Side-chain substitutions in a nanobody against a peptidoglycan-binding protein

Target sequence: MLRRGSEGAEVVELELRLTQVGLYSRKAAGHYDEGVEDAVAAYQWQRGVQVAEHGVYDLVTRERLESETSQP

Starting nanobody (VHH): QVQLQESGGGLVQAGGSLRLSCTTSGFTVDTPFESWFRQAPGEEREFVGRIIGFGLYTRYADSVKGRFTISRDNAKNTFYLQMNSLKTEDTAVYYCAASDDFGEDYYWGQGTQVTVSS

Backbone model:
Amino acid sequence: MLRRGSEGAEVVELELRLTQVGLYSRKAAGHYDEGVEDAVAAYQWQRGVQVAEHGVYDLVTRERLESETSQP
Amino acid sequence: QVQLQESGGGLVQAGGSLRLSCTTSGFTVDTPFESWFRQAPGEEREFVGRIIGFGLYTRYADSVKGRFTISRDNAKNTFYLQMNSLKTEDTAVYYCAASDDFGEDYYWGQGTQVTVSS
């Protein structure tokens, strides 16, 4: 699970996968900031992912995003 | 073509309230990132707030948190900025914007002037 304040390679991968689905064009800097949070929330809305907290990259969101993207 | 139209700007006394509207049209794809920005003379354009997923999630700049609220009427393709407890430093041209991609260029409205007098 990744959330606001998370950092590192898993955040870079998230950012690049969000780029693949057309929701995120900023450089993948590996920081889960407001922009990553807003893009994850938009993804959850677009796919109808049922989540406890919008903008949090939980297991359900991760499984959905990974199912439609290529490992960067 | 895609258009955004602001309305509701004007002159208001400090401590007062004002409601801005942004009507969107011409979009052929969903634009889940709908935002308000503002620009005072001589300043850079400043983020005010965003509504995501047509009402699902909102975010505000710290300077307006607790005073401003963004909402949406999906039947009218209109989103709003309700501004309460206005201060003279809120004086600016307010712009609405929409995007389908965080980090890409926004579609911008023309701007509406808000002037807060002491």
């Amino acid at each position: 699970m990744l959330r606001r304040g998370s950092e590192g390679a898993e955040v870079v991968e998230l950012e690049l996968r969000l780029t693949q689905v057309g929701l995120y064009s900023r450089k993948a800097a590996g920081h889960y900031d407001e922009g990553v949070e807003d893009a994850v929330a938009a993804y959850q809305w677009q796919r109808g992912v049922q989540v406890a907290e919008h903008g949090v990259y939980d297991l359900v969101t991760r499984e959905r995003l990974e199912s439609e993207t290529s490992q960067p | 073509q895609v258009q955004l139209q602001e309305s509701g700007g004007g002159l208001v006394q400090a401590g007062g309230s004002l409601r801005l509207s942004c009507t969107t049209s011409g979009f052929t794809v969903d634009t889940p990132f709908e935002s308000w920005f503002r620009q005072a003379p001589g300043e850079e354009r400043e983020f005010v707030g965003r509504i995501i997923g047509f009402g699902l999630y909102t975010r505000y700049a710290d300077s307006v948190k607790g005073r401003f609220t963004i909402s949406r009427d999906n039947a009218k393709n209109t989103f709003y900025l309700q501004m309460n407890s206005l201060k003279t430093e809120d004086t600016a041209v307010y712009y609405c914007a929409a995007s389908d991609d965080f980090g890409e260029d926004y579609y911008w409205g023309q701007g509406t002037q808000v002037t807060v007098s002491s």

The target is an Actinomycetes peptidoglycan-binding membrane protein, or possibly one domain of it. Its site includes a helical face running from the acidic Glu34, Glu37 and Asp38, past the small Ala39, Ala41 and Ala42, to Trp45 and Gln46. Target His54 and a loop from Gly22 to Arg26 flank this face. The binder's CDR1 and CDR2 lie mainly on the helix, while CDR3 meets the loop.

Numbering is sequential along each chain and follows no antibody scheme. All structures and binding changes are computed predictions, not measurements. Each mutant is compared with the parent sequence, meaning the best design so far.

The binder with T28S/E104R is a stronger predicted hit than the starting sequence and becomes the parent. Position 28 in CDR1 has no stable target contact before or after. In CDR3, Arg104 hydrogen-bonds to target Ser25, as the glutamate does, but no longer packs against it. Removing a negative charge may suit this acidic site, although the direct contacts offer no clear explanation.

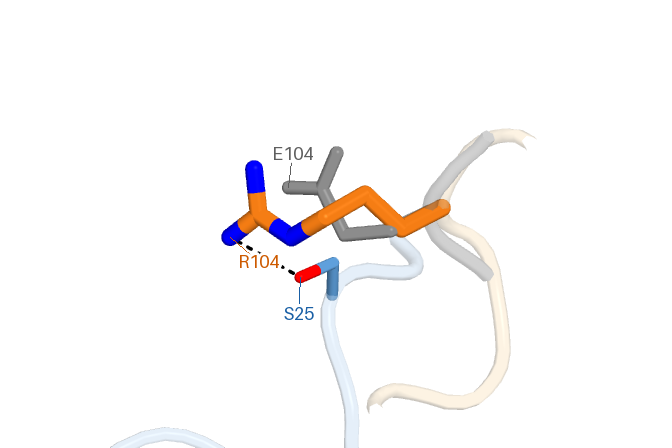
E104R beside target Ser25, with the old side chain in gray, the new one in orange and the target in blue. The close-ups each come from a single predicted structure, whose polar contacts are dashed; the text counts only contacts that most of the models share.

With F102V/G103N, predicted affinity improves over the parent, and both CDR3 substitutions are kept. Val102 retains a backbone hydrogen bond to target Leu23, gives up Ser25 and Arg26, and reaches Asp38 and Ala39. Where Gly103 only grazes the target loop, Asn103 rests against it and hydrogen-bonds to the backbone of Ser25 and Arg26. An amide suits exposed backbone, though either substitution could account for the gain.

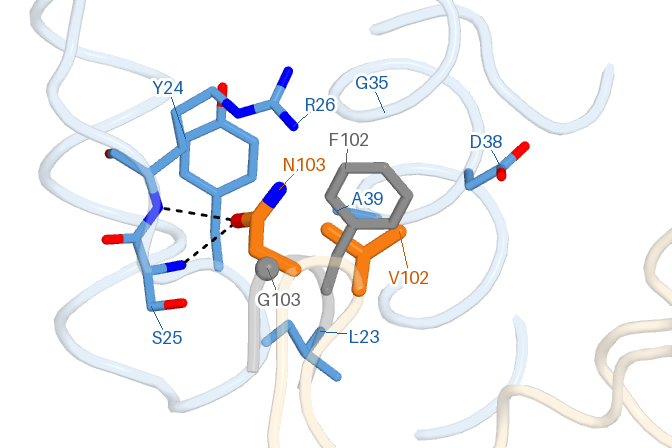
F102V/G103N with target Leu23 to Arg26, Gly35, Asp38 and Ala39.

F54G, compared with the parent sequence, produces tighter modelled binding and is carried forward. Phe54 in CDR2 lies against target Trp45, whereas glycine makes no lasting contact. Losing a contact does not itself explain a gain, but glycine may let the loop turn with less strain.

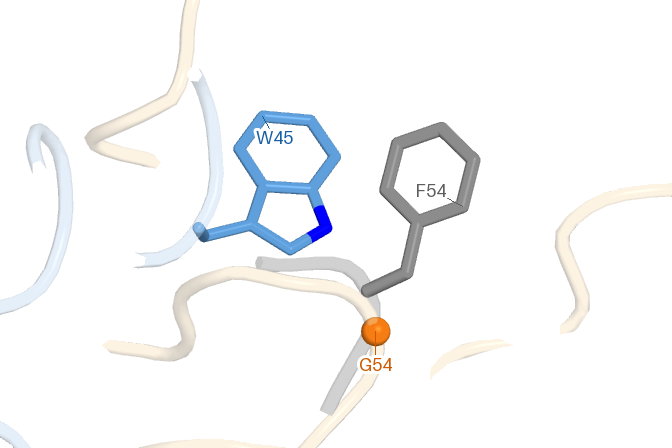
F54G beside target Trp45.

P32E/L56G is predicted to weaken binding greatly. Pro32 in CDR1 sits on target Ala42 and Trp45, and glutamate trades this packing for a hydrogen bond to Gln46. In CDR2, Leu56 covers target Trp45 and His54, which glycine scarcely reaches. Uncovering the large tryptophan ring is a likely cost.

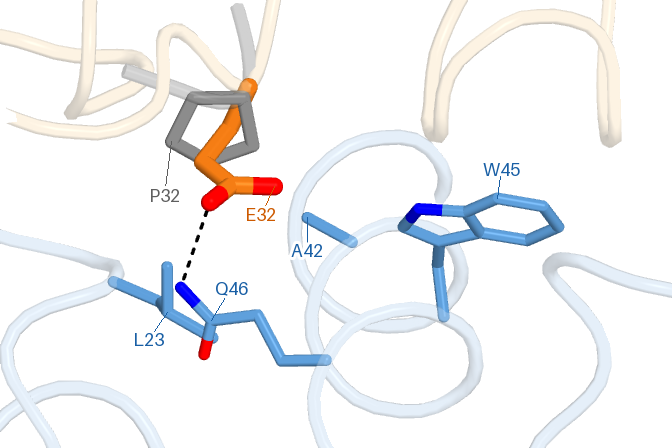
P32E with target Leu23, Ala42, Trp45 and Gln46.

When P32T/L56V is introduced into the parent, predicted binding declines. Thr32 keeps target Ala42 and hydrogen-bonds to Gln46 but loses Trp45, while Val56 still meets Trp45 and His54. More nonpolar packing survives than in the previous mutant, which may be why the penalty is smaller.

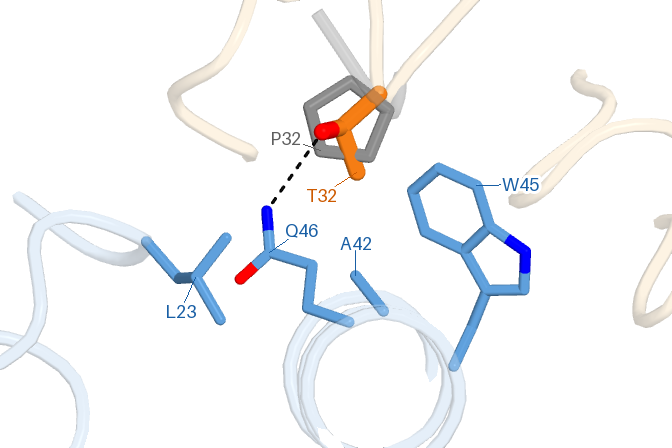
P32T with target Leu23, Ala42, Trp45 and Gln46.

The binder with Y57G/R104Y is a far weaker predicted hit than the parent. Tyr57 in CDR2 hydrogen-bonds to target Glu37 and Asp38 and lays its ring against Ala41 and His54, and glycine does none of this. Tyr104 bonds to target Asp38 instead of Ser25, while binder Arg50 loses its salt bridge to Asp38. Both substitutions may therefore disturb the acidic patch.

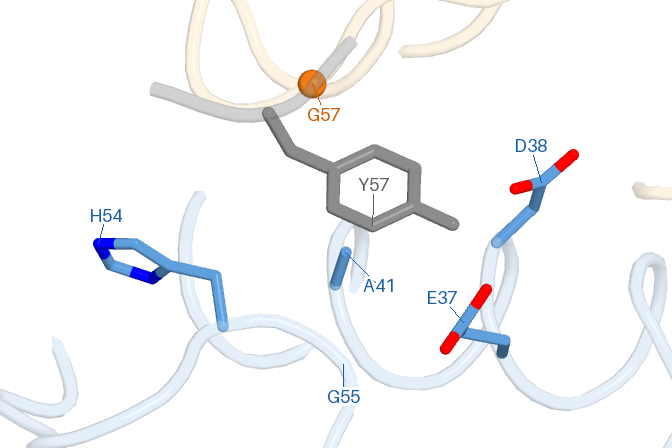
Y57G with target Glu37, Asp38, Ala41 and His54.

With N103G/R104L, predicted affinity falls below that of the parent. Returning position 103 to glycine removes the asparagine's hydrogen bonds to the target loop, and Leu104 touches target Ser25 without the arginine's hydrogen bond. Binder Asp101 and Val102 gain bonds to the loop's backbone, apparently without making up the difference.

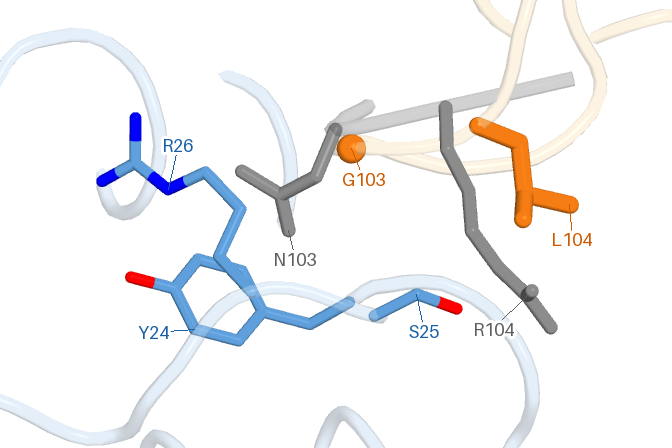
N103G/R104L with target Tyr24, Ser25 and Arg26.

Y57F/N103G produces much looser modelled binding than the parent sequence. Phenylalanine keeps the ring against target Glu37, Ala41 and His54 but has no hydroxyl to offer Glu37 and Asp38. Gly103 again barely reaches the target loop. Since N103G is shared with the previous, milder mutant, the comparison suggests that the hydroxyl matters, without isolating it.

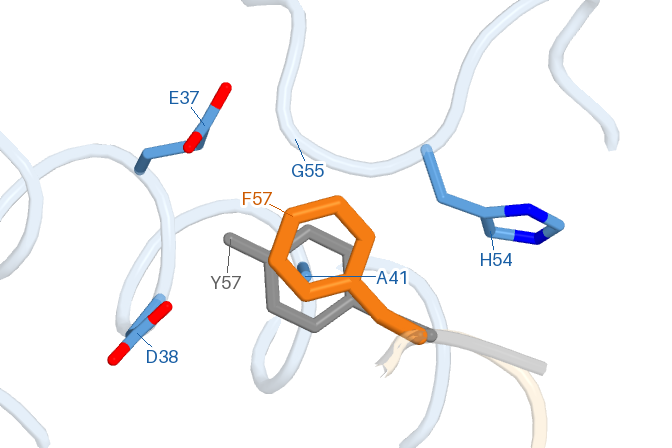
Y57F with target Glu37, Asp38, Ala41 and His54.

L56Q/N103M is expected to weaken binding sharply. The polar Gln56 stays on target His54 but leaves Trp45. Met103 lies against target Ser25 and Arg26 without the asparagine's bonds to their backbone. Each position plausibly has the wrong chemistry, with an amide where nonpolar surface fits and nonpolar surface where an amide fits.

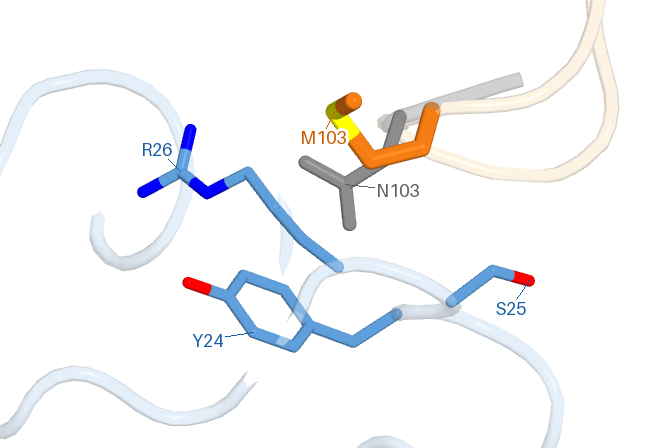
N103M with target Tyr24, Ser25 and Arg26.

When Y57W is introduced alone, computed binding declines. Tryptophan still lies against target Glu37, Ala41 and His54 and hydrogen-bonds to Asp38, but the bond to Glu37 disappears. Binder Ile52 also loses target Ala41. The larger ring seems an imperfect stand-in for tyrosine, even though binder Arg59 gains salt bridges to target Glu34 and Glu37.

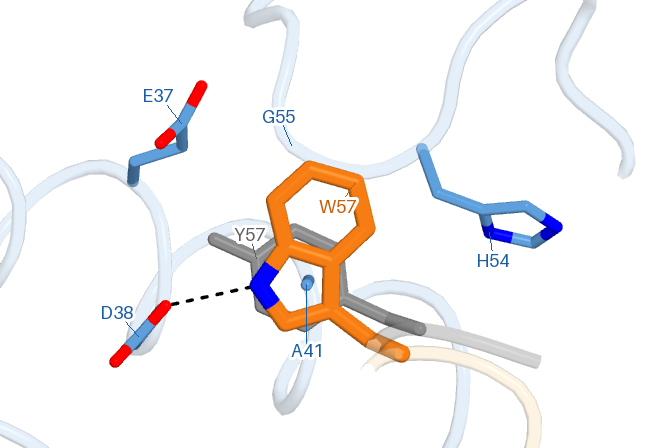
Y57W with target Glu37, Asp38, Ala41 and His54.

The binder with I52Y/N103F is a much weaker predicted hit than the parent. In the parent, Ile52 of CDR2 fits against target Asp38, Ala41 and Ala42, and Asn103 bonds to the target loop. The mutant cannot be placed reliably on the target, so its contacts are unknown. Crowding by the aromatic rings is one possible cause.

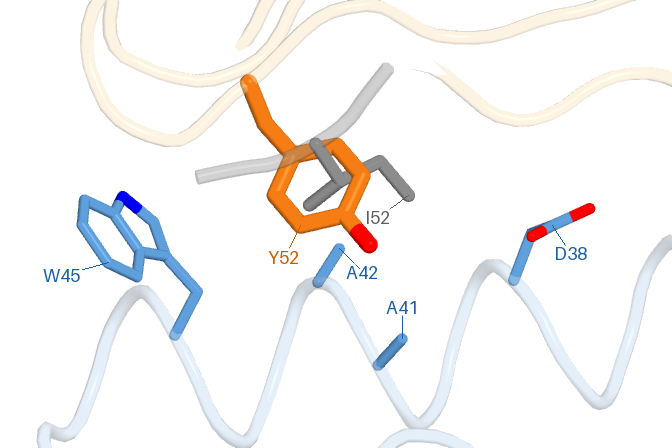
I52Y with target Asp38, Ala41, Ala42 and Trp45.

With L56N/D101Y, predicted affinity drops far below that of the parent. Asn56, like glutamine, keeps target His54 and loses Trp45. In CDR3, Asp101 touches target Tyr24 and hydrogen-bonds to Ser25, whereas Tyr101 spreads over Gly22, Leu23 and Ser25 without that bond. Binder Asn103 also loses its bonds to the target backbone, suggesting that a bulky residue can unseat a neighbour.

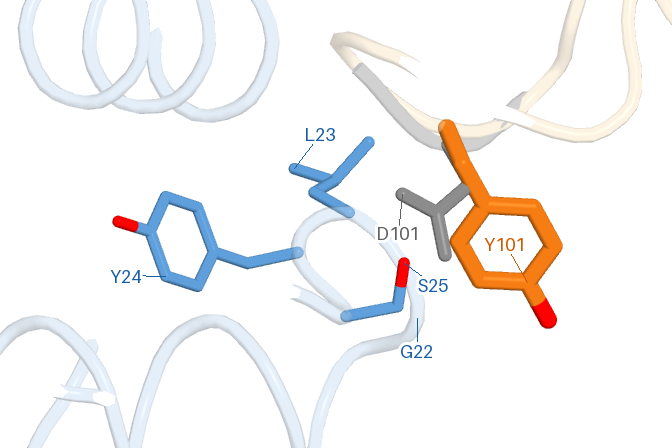
D101Y with target Gly22, Leu23, Tyr24 and Ser25.

T31P/R104G produces tighter modelled binding than the parent sequence, and this mutant takes its place. Neither threonine nor proline at position 31 in CDR1 holds a target contact, and Gly104 gives up the hydrogen bond to target Ser25. Binder Ile52, however, now reaches target Trp45. The benefit may be indirect, with proline stiffening CDR1 or glycine relaxing CDR3.

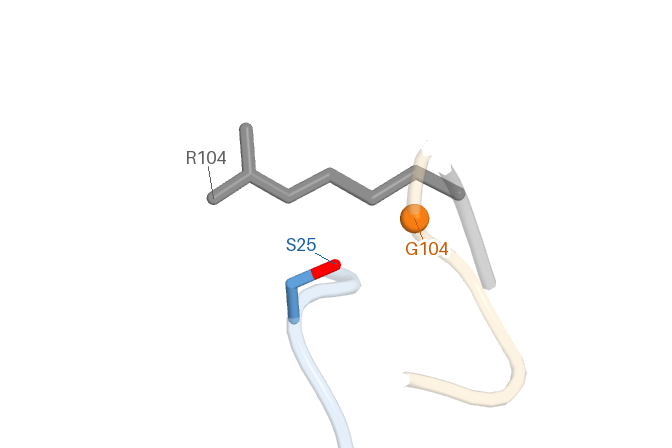
R104G beside target Ser25.

D30N/F33H is predicted to weaken binding severely. Within CDR1, position 30 only brushes target Trp45 with either side chain. Phe33 nestles among target Leu23, Asp38, Ala39 and Ala42, whereas the more polar histidine meets just Ala42 and Trp45, and binder Pro32 loses its packing. The contacts point to position 33 as the likelier cause.

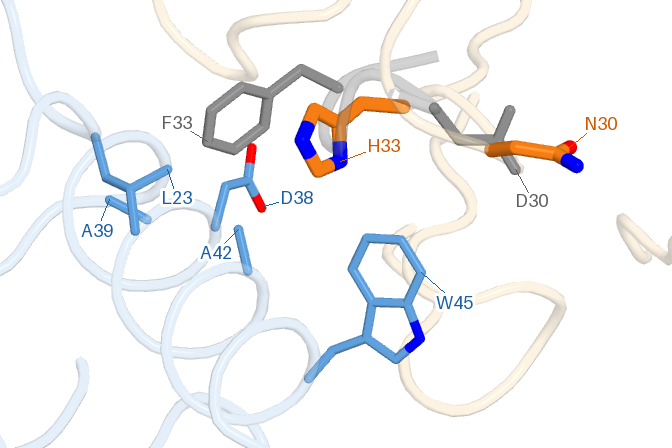
D30N/F33H with target Leu23, Asp38, Ala39, Ala42 and Trp45.

When D100V/G104T enters the parent's CDR3, predicted binding declines steeply. Aspartate and valine at position 100 both make only glancing contact with target Gly22 and Leu23, and Thr104 adds a hydrogen bond to Ser25. These local contacts do not explain the drop. Binder Arg50, Ile52 and Asn103 all lose some packing, so a change in loop shape may spread across the interface.

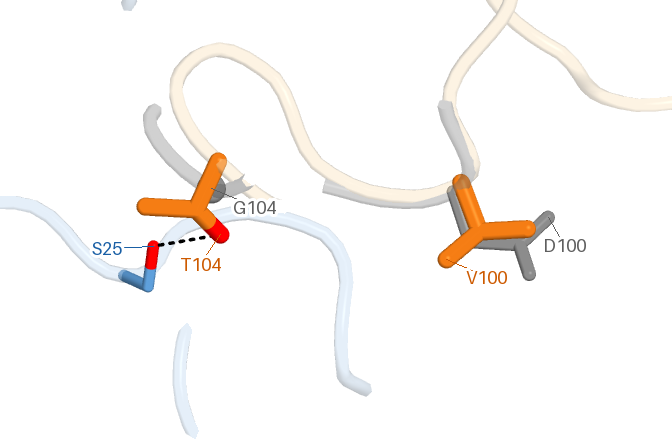
D100V/G104T with target Ser25.

The binder with I52V is a weaker predicted hit than the parent. Ile52 spans target Asp38, Ala41, Ala42 and Trp45, while valine, one carbon smaller, reaches only the alanines. This substitution stands alone, so the loss belongs to it and probably reflects poorer filling of the space over the helix.

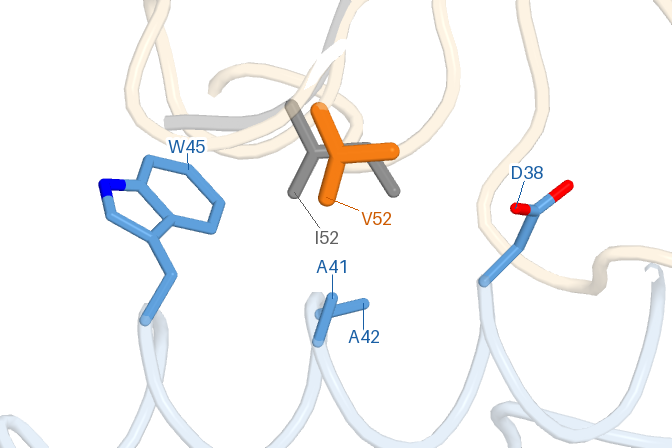
I52V with target Asp38, Ala41, Ala42 and Trp45.

The best design overall carries T28S/T31P/F54G/F102V/G103N/E104G. It is predicted to bind far better than the starting nanobody, and its interface is modelled with confidence.

Final sequence: QVQLQESGGGLVQAGGSLRLSCTTSGFSVDPPFESWFRQAPGEEREFVGRIIGGGLYTRYADSVKGRFTISRDNAKNTFYLQMNSLKTEDTAVYYCAASDDVNGDYYWGQGTQVTVSS

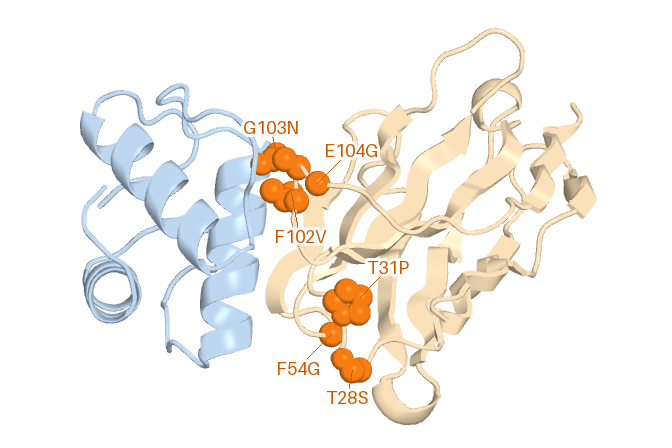
The whole final complex, with the target in pale blue, the binder in pale orange and side chains that differ from the start as orange spheres.

Against this target, the predictions favor close nonpolar packing over the helix alanines and Trp45, supplied by binder Pro32, Phe33, Ile52 and Leu56. At target Glu37 and Asp38 they favor the ring and hydroxyl of binder Tyr57, with binder Arg50 and Arg59, neither of them varied, forming salt bridges to Asp38. Along the target loop they favor the compact binder Val102 between the short hydrogen-bonding side chains of Asp101 and Asn103. At the margins, the favored binder has glycine at 54 and 104, proline at 31 and aspartate at 100, perhaps for loop shape.

The predictions argue against polar replacements at binder positions 32, 33 and 56, a smaller or much bulkier residue at 52, replacing Tyr57, and large hydrophobic or aromatic groups at 101 and 103. Only positions 52, 54 and 57 are tested singly, so the other preferences are inferred from pairs. An added hydrogen bond or salt bridge does not rescue these mutants when the central packing is lost.